# Fitting a minibinder to an NTF2 family protein

The target is a nuclear transport factor 2 (NTF2) family protein, or one domain of it, from a Myxococcales bacterium: MTETTHPAVLASMNSAKFAMAGDKQSWLSLFDDDAFLADPVGPSPFDPSGNGQRGKAAIEGFWDKAIGRSKLTIVASQRIPCANTCAAVLQVTNDLGGGKQTVVDMVGIYEVNDAGKLVSLRVHWSWDQLVAQLKAMGMM

The starting design is a 65-residue minibinder: MKNYTEIEILQATTAFILDFYYFARKKGIDVAKASEEQKEALRQLVRESEPEVYEISYQGYLASQ

Co-folded model of the target and the binder:
Amino acid sequence: MTETTHPAVLASMNSAKFAMAGDKQSWLSLFDDDAFLADPVGPSPFDPSGNGQRGKAAIEGFWDKAIGRSKLTIVASQRIPCANTCAAVLQVTNDLGGGKQTVVDMVGIYEVNDAGKLVSLRVHWSWDQLVAQLKAMGMM
Amino acid sequence: MKNYTEIEILQATTAFILDFYYFARKKGIDVAKASEEQKEALRQLVRESEPEVYEISYQGYLASQ
Repeated sequence: MTETTHPAVLASMNSAKFAMAGDKQSWLSLFDDDAFLADPVGPSPFDPSGNGQRGKAAIEGFWDKAIGRSKLTIVASQRIPCANTCAAVLQVTNDLGGGKQTVVDMVGIYEVNDAGKLVSLRVHWSWDQLVAQLKAMGMM
Repeated sequence: MKNYTEIEILQATTAFILDFYYFARKKGIDVAKASEEQKEALRQLVRESEPEVYEISYQGYLASQ
């Protein structure tokens, strides 16, 4: 019996699942060897140049600096397939410990190849949303 | 001395705080009850791991004094 989940929708679901589990190797296995990642898109503390992360070594580096240091809850309100892509509307909570957390709204654009591997993942979210929350909690 | 924009400082400070809390969790330190010695040790872990984030954040800290 074969369940027919759209491959880019499945990649988005698995990306969230493995990120929430802290499962680095499974998360990395979702990507093609030459994949591109930007999270967030554009210049930011995670990517000062804004050029993104190309190739598994760079993508692993992003995991180590960001996802792997986070305790995430990821809720998708929509996953919209189109051609070989999925646009996912996400709310991402990071549990900082000590009763503190951040909640960031995101849109992720997941693009897969014929084997169902991610060739591109571009995530849109605002560091200003994080800044505002930390200020509101008196942490800045 | 390198000049950073206010936005760059705010974003780096946010990244610093995220890493500070990550290291606190990893070390089992409750930040609300942490001694100044413990807090300084956590700051040094951020510095070792993310020296640019630390440097930019420290400029923001000095400007706020």

The binder lays its first helix across the target. One end meets a hydrophobic patch formed by the target's helical W127, L130, V131 and L134 and its loop residues P45, M139 and M140. The other reaches target R69 and the strand residues L96 and K100, while the binder's second helix also touches R69.

All structures and outcomes here are computed predictions, and none comes from an experiment. Each variant is made from the best design so far and compared with it.

## Around the edges of the site

What does L10V/A12I do in the binder's first helix? L10 rests against target V131 and M140, while A12 only grazes P45.

The variant ranks worse and is dropped. V10 keeps V131 but loses M140, and I12 still only brushes P45. Elsewhere, binder L18 loses target W127 and binder S49 loses its hydrogen bond to R69. Shorter reach at position 10 may matter, as may putting beta-branched residues in a helix, but neither substitution is tested alone.

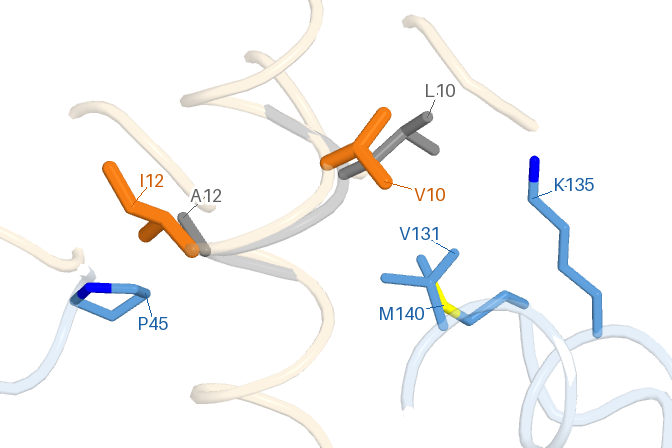
L10V/A12I with target P45, V131 and M140, showing old side chains in gray, new ones in orange and target residues in blue. Throughout, dashed lines are the polar contacts of just the one model drawn; the text follows the consensus of the predictions, so the two can differ.

How does A32D fare in a binder loop? The alanine has no lasting contact with the target.

The ranking is essentially unchanged, so A32 stays. D32 forms a salt bridge with target K100, while binder L18 loses W127. A charge pair at the rim may be worth little because water already solvates both partners well.

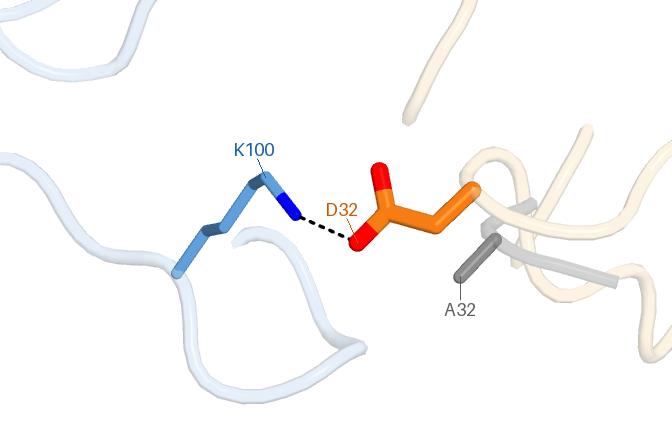
A32D with target K100.

What about S49D, in the binder's second helix? The serine hydrogen-bonds to target R69.

By the model, this variant is less likely to bind, and it is set aside. D49 makes salt bridges with target K65 and R69 and a backbone hydrogen bond to K65, and neighboring binder E50 also pairs with K65. These gains don't explain the result, though stripping water from a carboxylate could cost more than the pairs return.

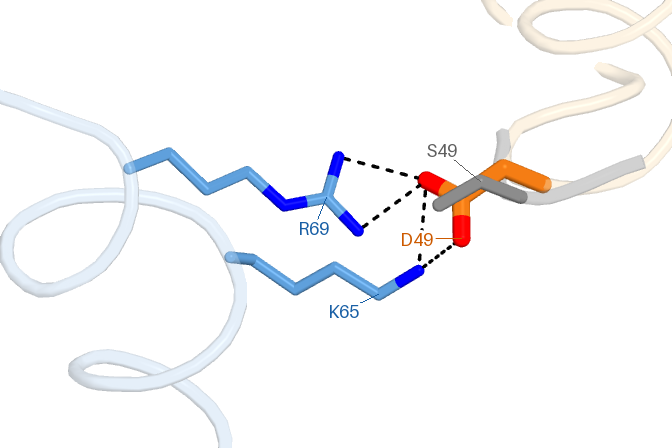
S49D with target K65 and R69.

## The middle of the first helix

How does the interface respond to A15F? Binder A15 sits against target P45 and W127.

The substitution is predicted to destabilize the complex and is not kept. F15 touches P45 and F46 but not W127. Binder I17 loses L134, and L18 loses both L96 and W127, although R25 gains a hydrogen bond to the backbone of target D95. The ring probably shifts the helix at its neighbors' expense.

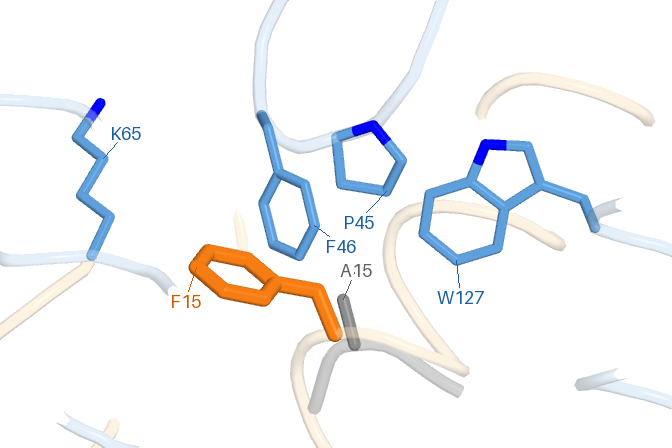
A15F with target P45, F46 and W127.

And A15E, which puts a charge where that alanine meets P45 and W127?

This too ranks worse, leaving alanine in place. E15 touches only P45, binder Q11 loses W127, and L18 again loses L96 and W127. The similar disturbance suggests that, with these neighbors, a longer side chain changes how the helix sits.

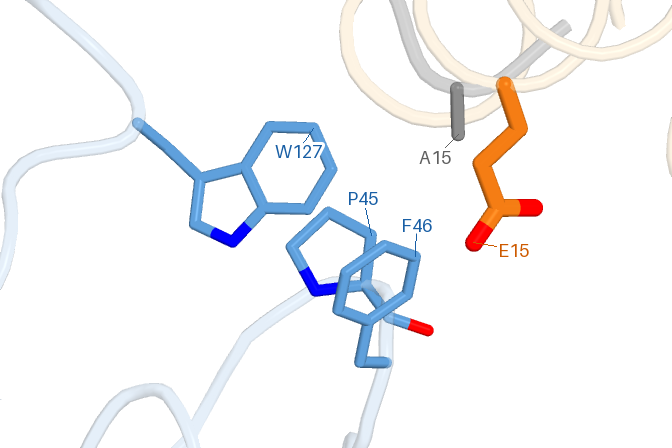
A15E with target P45, F46 and W127.

## The side facing R69

What comes of Y22Q? Binder Y22 lies against target R69.

Predicted affinity falls sharply, and the variant is discarded. The model cannot place the binder reliably, so there are no new contacts to interpret. An aromatic face suits arginine's flat, positively charged guanidinium group, and glutamine likely cannot supply the same support.

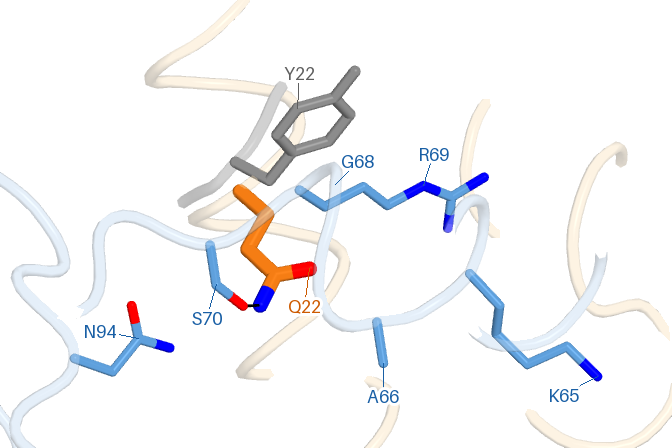
Y22Q with target R69 and nearby K65, G68 and S70.

Next door, what does F23I change? Binder F23 makes only glancing contact with target R69.

The variant ranks far worse, so phenylalanine stays. I23 has no persistent target contact, binder A15 and L18 lose W127, and R25 loses its hydrogen bond to the L96 backbone. Such scattered losses suggest that F23 supports the binder's own shape and so positions other residues.

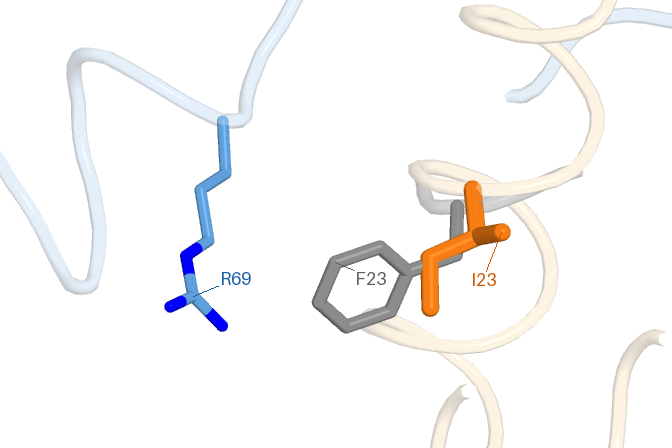
F23I with target R69.

## Along the length of the first helix

How does Q11L/Y21I play out? Binder Q11 contacts target P45 and W127, and Y21 contacts K100 and M139.

The pair is expected to hurt a great deal and is rejected. L11 keeps the same partners, while I21 keeps M139 and trades K100 for L96. Binder T14 gains M140, but A15, I17 and L18 lose W127, L134 and L96, respectively. The helix appears to sit differently, and the blame cannot be assigned to either substitution alone.

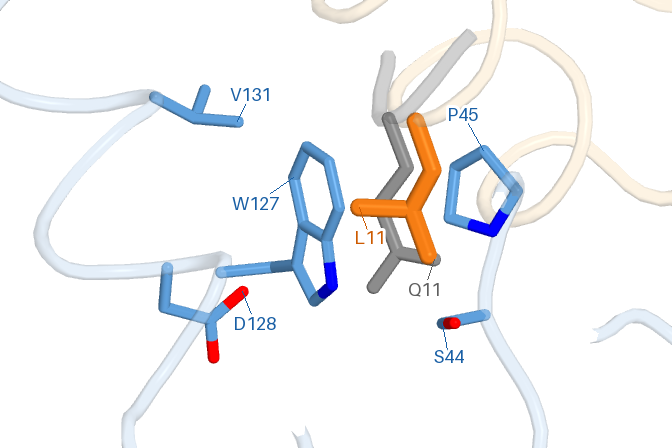
Q11L with target P45, W127 and D128.

What happens with Y22E, which swaps the ring lying against target R69 for a negative charge?

The variant is much less likely to bind, by the model, and Y22 remains. Once more the binder's placement is too uncertain to read. Together with Y22Q, this suggests that the ring provides something that neither an amide nor a complementary charge replaces.

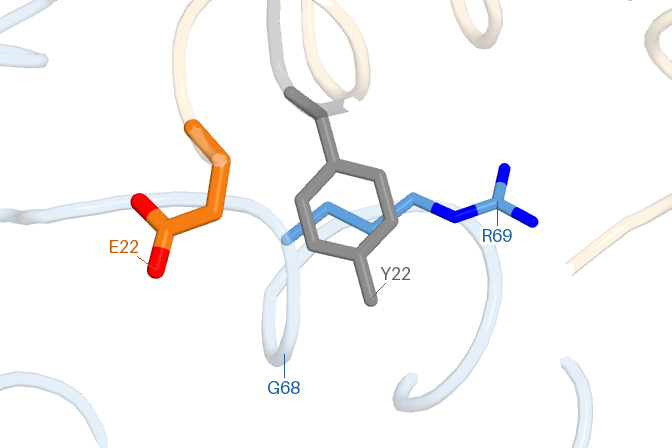
Y22E with target G68 and R69.

What is the effect of A15N/D19E? Binder A15 touches target P45 and W127, and D19 forms a salt bridge with R69.

A large drop in affinity is predicted, and neither substitution is retained. N15 merely skims P45, F46 and W127, while E19 keeps the salt bridge and also lies along R69. Binder Q11 loses W127 and L18 loses L96, as with A15E. That resemblance points toward position 15, but does not clear D19E.

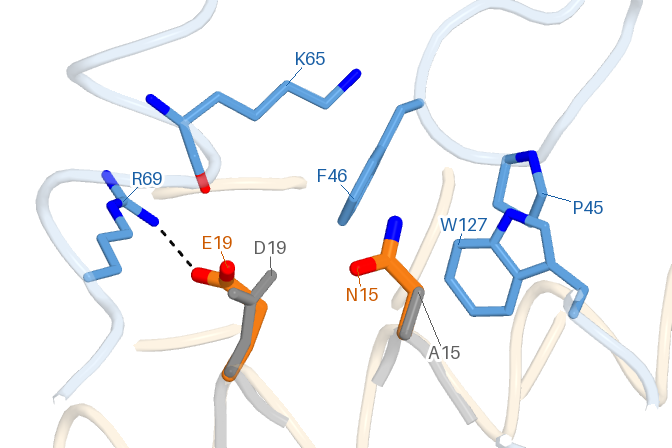
A15N/D19E with target P45, F46, W127 and R69.

Where does I7K lead? Binder I7, early in the helix, has no regular partner on the target.

The substitution is expected to enhance affinity, and this becomes the best design so far. K7 forms a salt bridge with target D128. Lysine plausibly suits the spot because it reaches a nearby acid while replacing a hydrophobic side chain that the interface was not using.

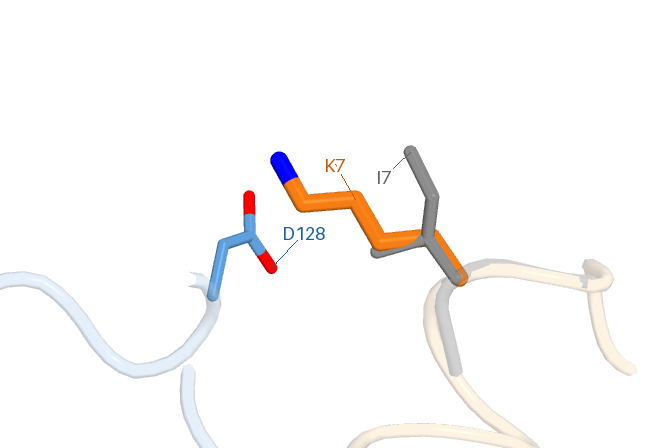
I7K with target D128.

With K7 in place, what does Y21F do? Here the binder's tyrosine touches target L96, K100 and M139.

The ranking holds about level, and tyrosine stays. F21 keeps all the same partners, which suggests that the ring makes the useful contacts and the hydroxyl adds little.

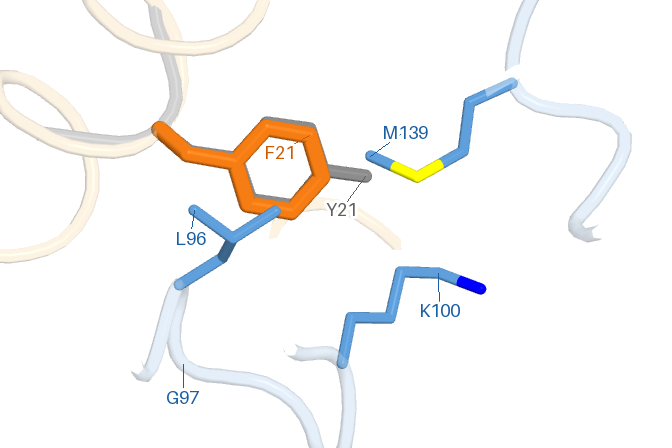
Y21F with target L96, K100 and M139.

What about Q11M/D19Q? Binder Q11 now contacts target P45 and W127, with a backbone hydrogen bond to W127 and another hydrogen bond to D128. D19 has its salt bridge with R69.

The pair is predicted to stabilize the complex and joins I7K in the best design so far. M11 spreads over target P43, S44, P45, P48 and W127. Q19 lies along R69, hydrogen-bonding to it and to the K65 backbone. Binder K7 gives up D128 and, like L10, settles against W127. T14 gains P45, while L10 and T13 lose M140.

Flexible methionine may mold to the proline-rich loop, and glutamine can both donate and accept hydrogen bonds. Either could account for the gain, which comes despite the loss of salt bridges.

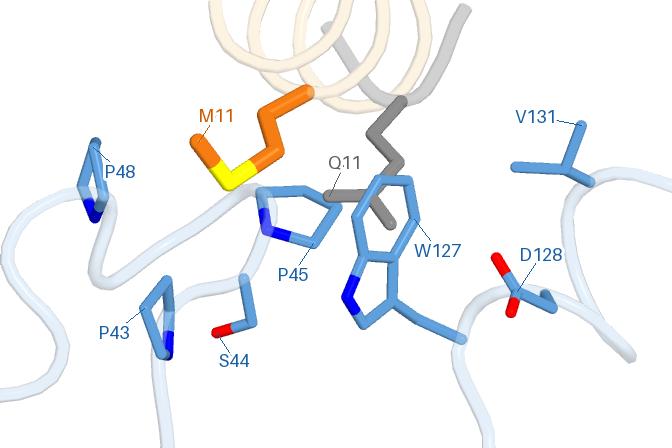
Q11M with target P43, S44, P45, P48 and W127.

How does this design take Y21N? Binder Y21 now leans on target M139.

The variant ranks worse and goes no further. N21 only brushes L96 and M139, although binder L10 regains M140. Given that phenylalanine was tolerated, a small polar side chain probably covers too little of this hydrophobic surface.

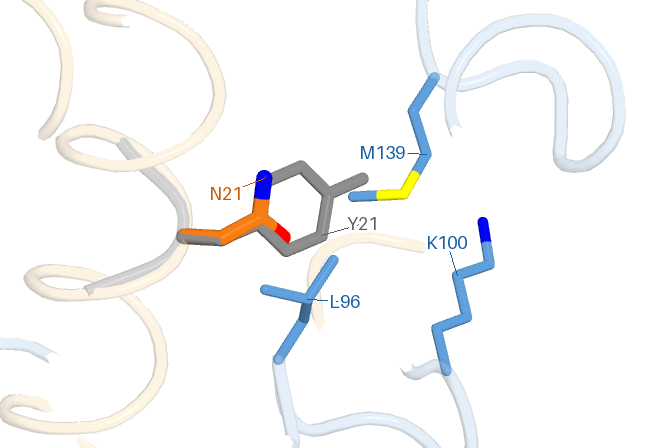
Y21N with target L96, K100 and M139.

What follows from F23L/R25A? Binder F23 grazes target R69. R25 hydrogen-bonds to the backbones of R69 and L96 and rests on L96 and G97.

The pair is predicted to destabilize the complex severely and is dropped. Neither L23 nor A25 maintains a target contact, and binder A15 loses F46, while L10 regains M140. The earlier F23I result makes the missing ring a suspect, but this variant cannot separate it from the missing arginine.

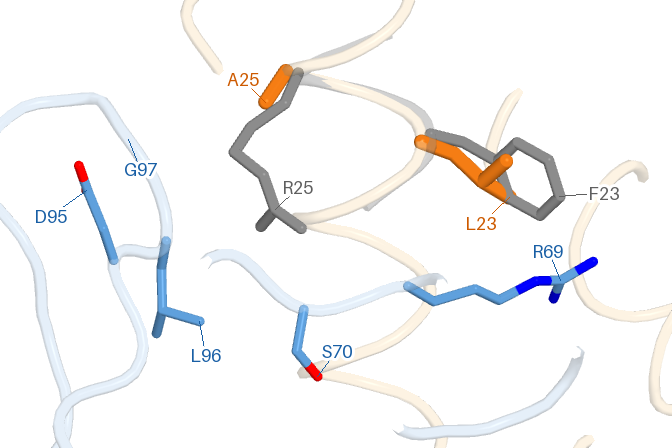
F23L/R25A with target R69, L96 and G97.

What does T14M bring? Binder T14 sits between target P45 and L130.

The variant ranks far worse, and threonine stays. M14 keeps those partners and adds W127, V131 and L134. Other binder residues gain contacts with M140 and L96, though M11 loses P48. The contacts alone don't explain so large a decline, but the longer side chain may crowd a space that threonine already fills.

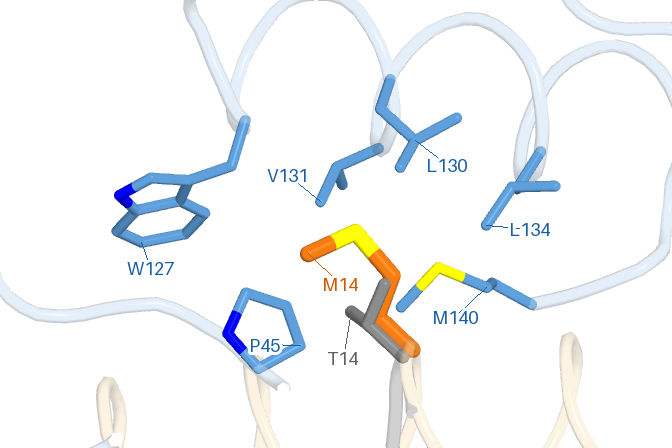
T14M with target P45, W127, L130, V131 and L134.

How does R25S fare, replacing the binder arginine that spans target R69, L96 and G97?

Predicted affinity is about the same, and R25 is kept. S25 hydrogen-bonds to target K71 instead, and binder E50 loses contact with K65. Arginine's network therefore seems dispensable, at least when serine offers another bond. This adds suspicion to F23L in the earlier pair, although R25A is never tested alone.

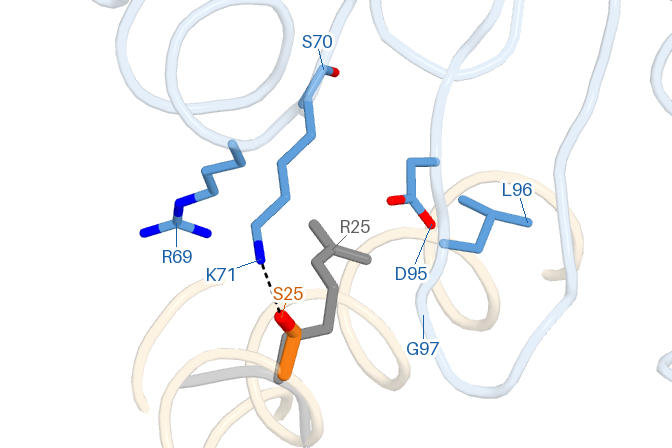
R25S with target R69, K71, L96 and G97.

What does A15E do alongside K7, M11 and Q19? In this setting binder A15 touches target P45 and F46.

The ranking hardly moves, so alanine remains. E15 keeps both partners, and binder E50 loses contact with K65. The same substitution was expected to hurt the starting design, but the W127 and L96 contacts that L18 lost then are already absent here. Tolerance at position 15 apparently depends on how the surrounding helix sits.

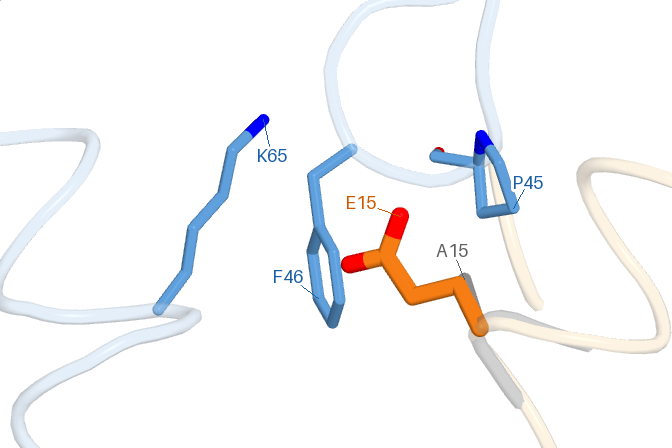
A15E with target P45, F46 and K65.

## The whole interface

The best design overall carries I7K/Q11M/D19Q. It ranks far better than the start, and its interface is predicted with confidence: MKNYTEKEILMATTAFILQFYYFARKKGIDVAKASEEQKEALRQLVRESEPEVYEISYQGYLASQ

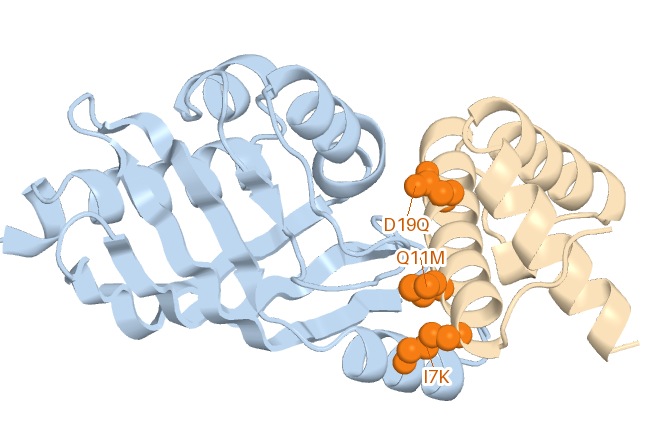
The final complex, with the target in pale blue, the binder in pale orange and the side chains that differ from the start as orange spheres.

The predictions favor a helix that covers the target's proline-rich loop and W127 at one end and meets R69 at the other. At the first end, they favor lysine at binder position 7 and methionine at 11, with L10 beside W127 and a compact threonine at 14. Alanine suits position 15, where glutamate is tolerated only in the later design. Binder I17 covers target M139 and M140, and L18 meets F46.

Around target R69, the predictions favor tyrosine at 22, phenylalanine at 23, serine at 49 and glutamine at 19, the last supported only together with M11. Position 21 does best with an aromatic ring against M139, while 25 accepts arginine or serine.

The predictions argue against removing the rings at 21, 22 or 23, adding bulk at 14, or placing phenylalanine at 15 or aspartate at 49. Extra salt bridges and extra contacts are no guarantee of a better modelled complex, so each needs judging by how the rest of the interface responds.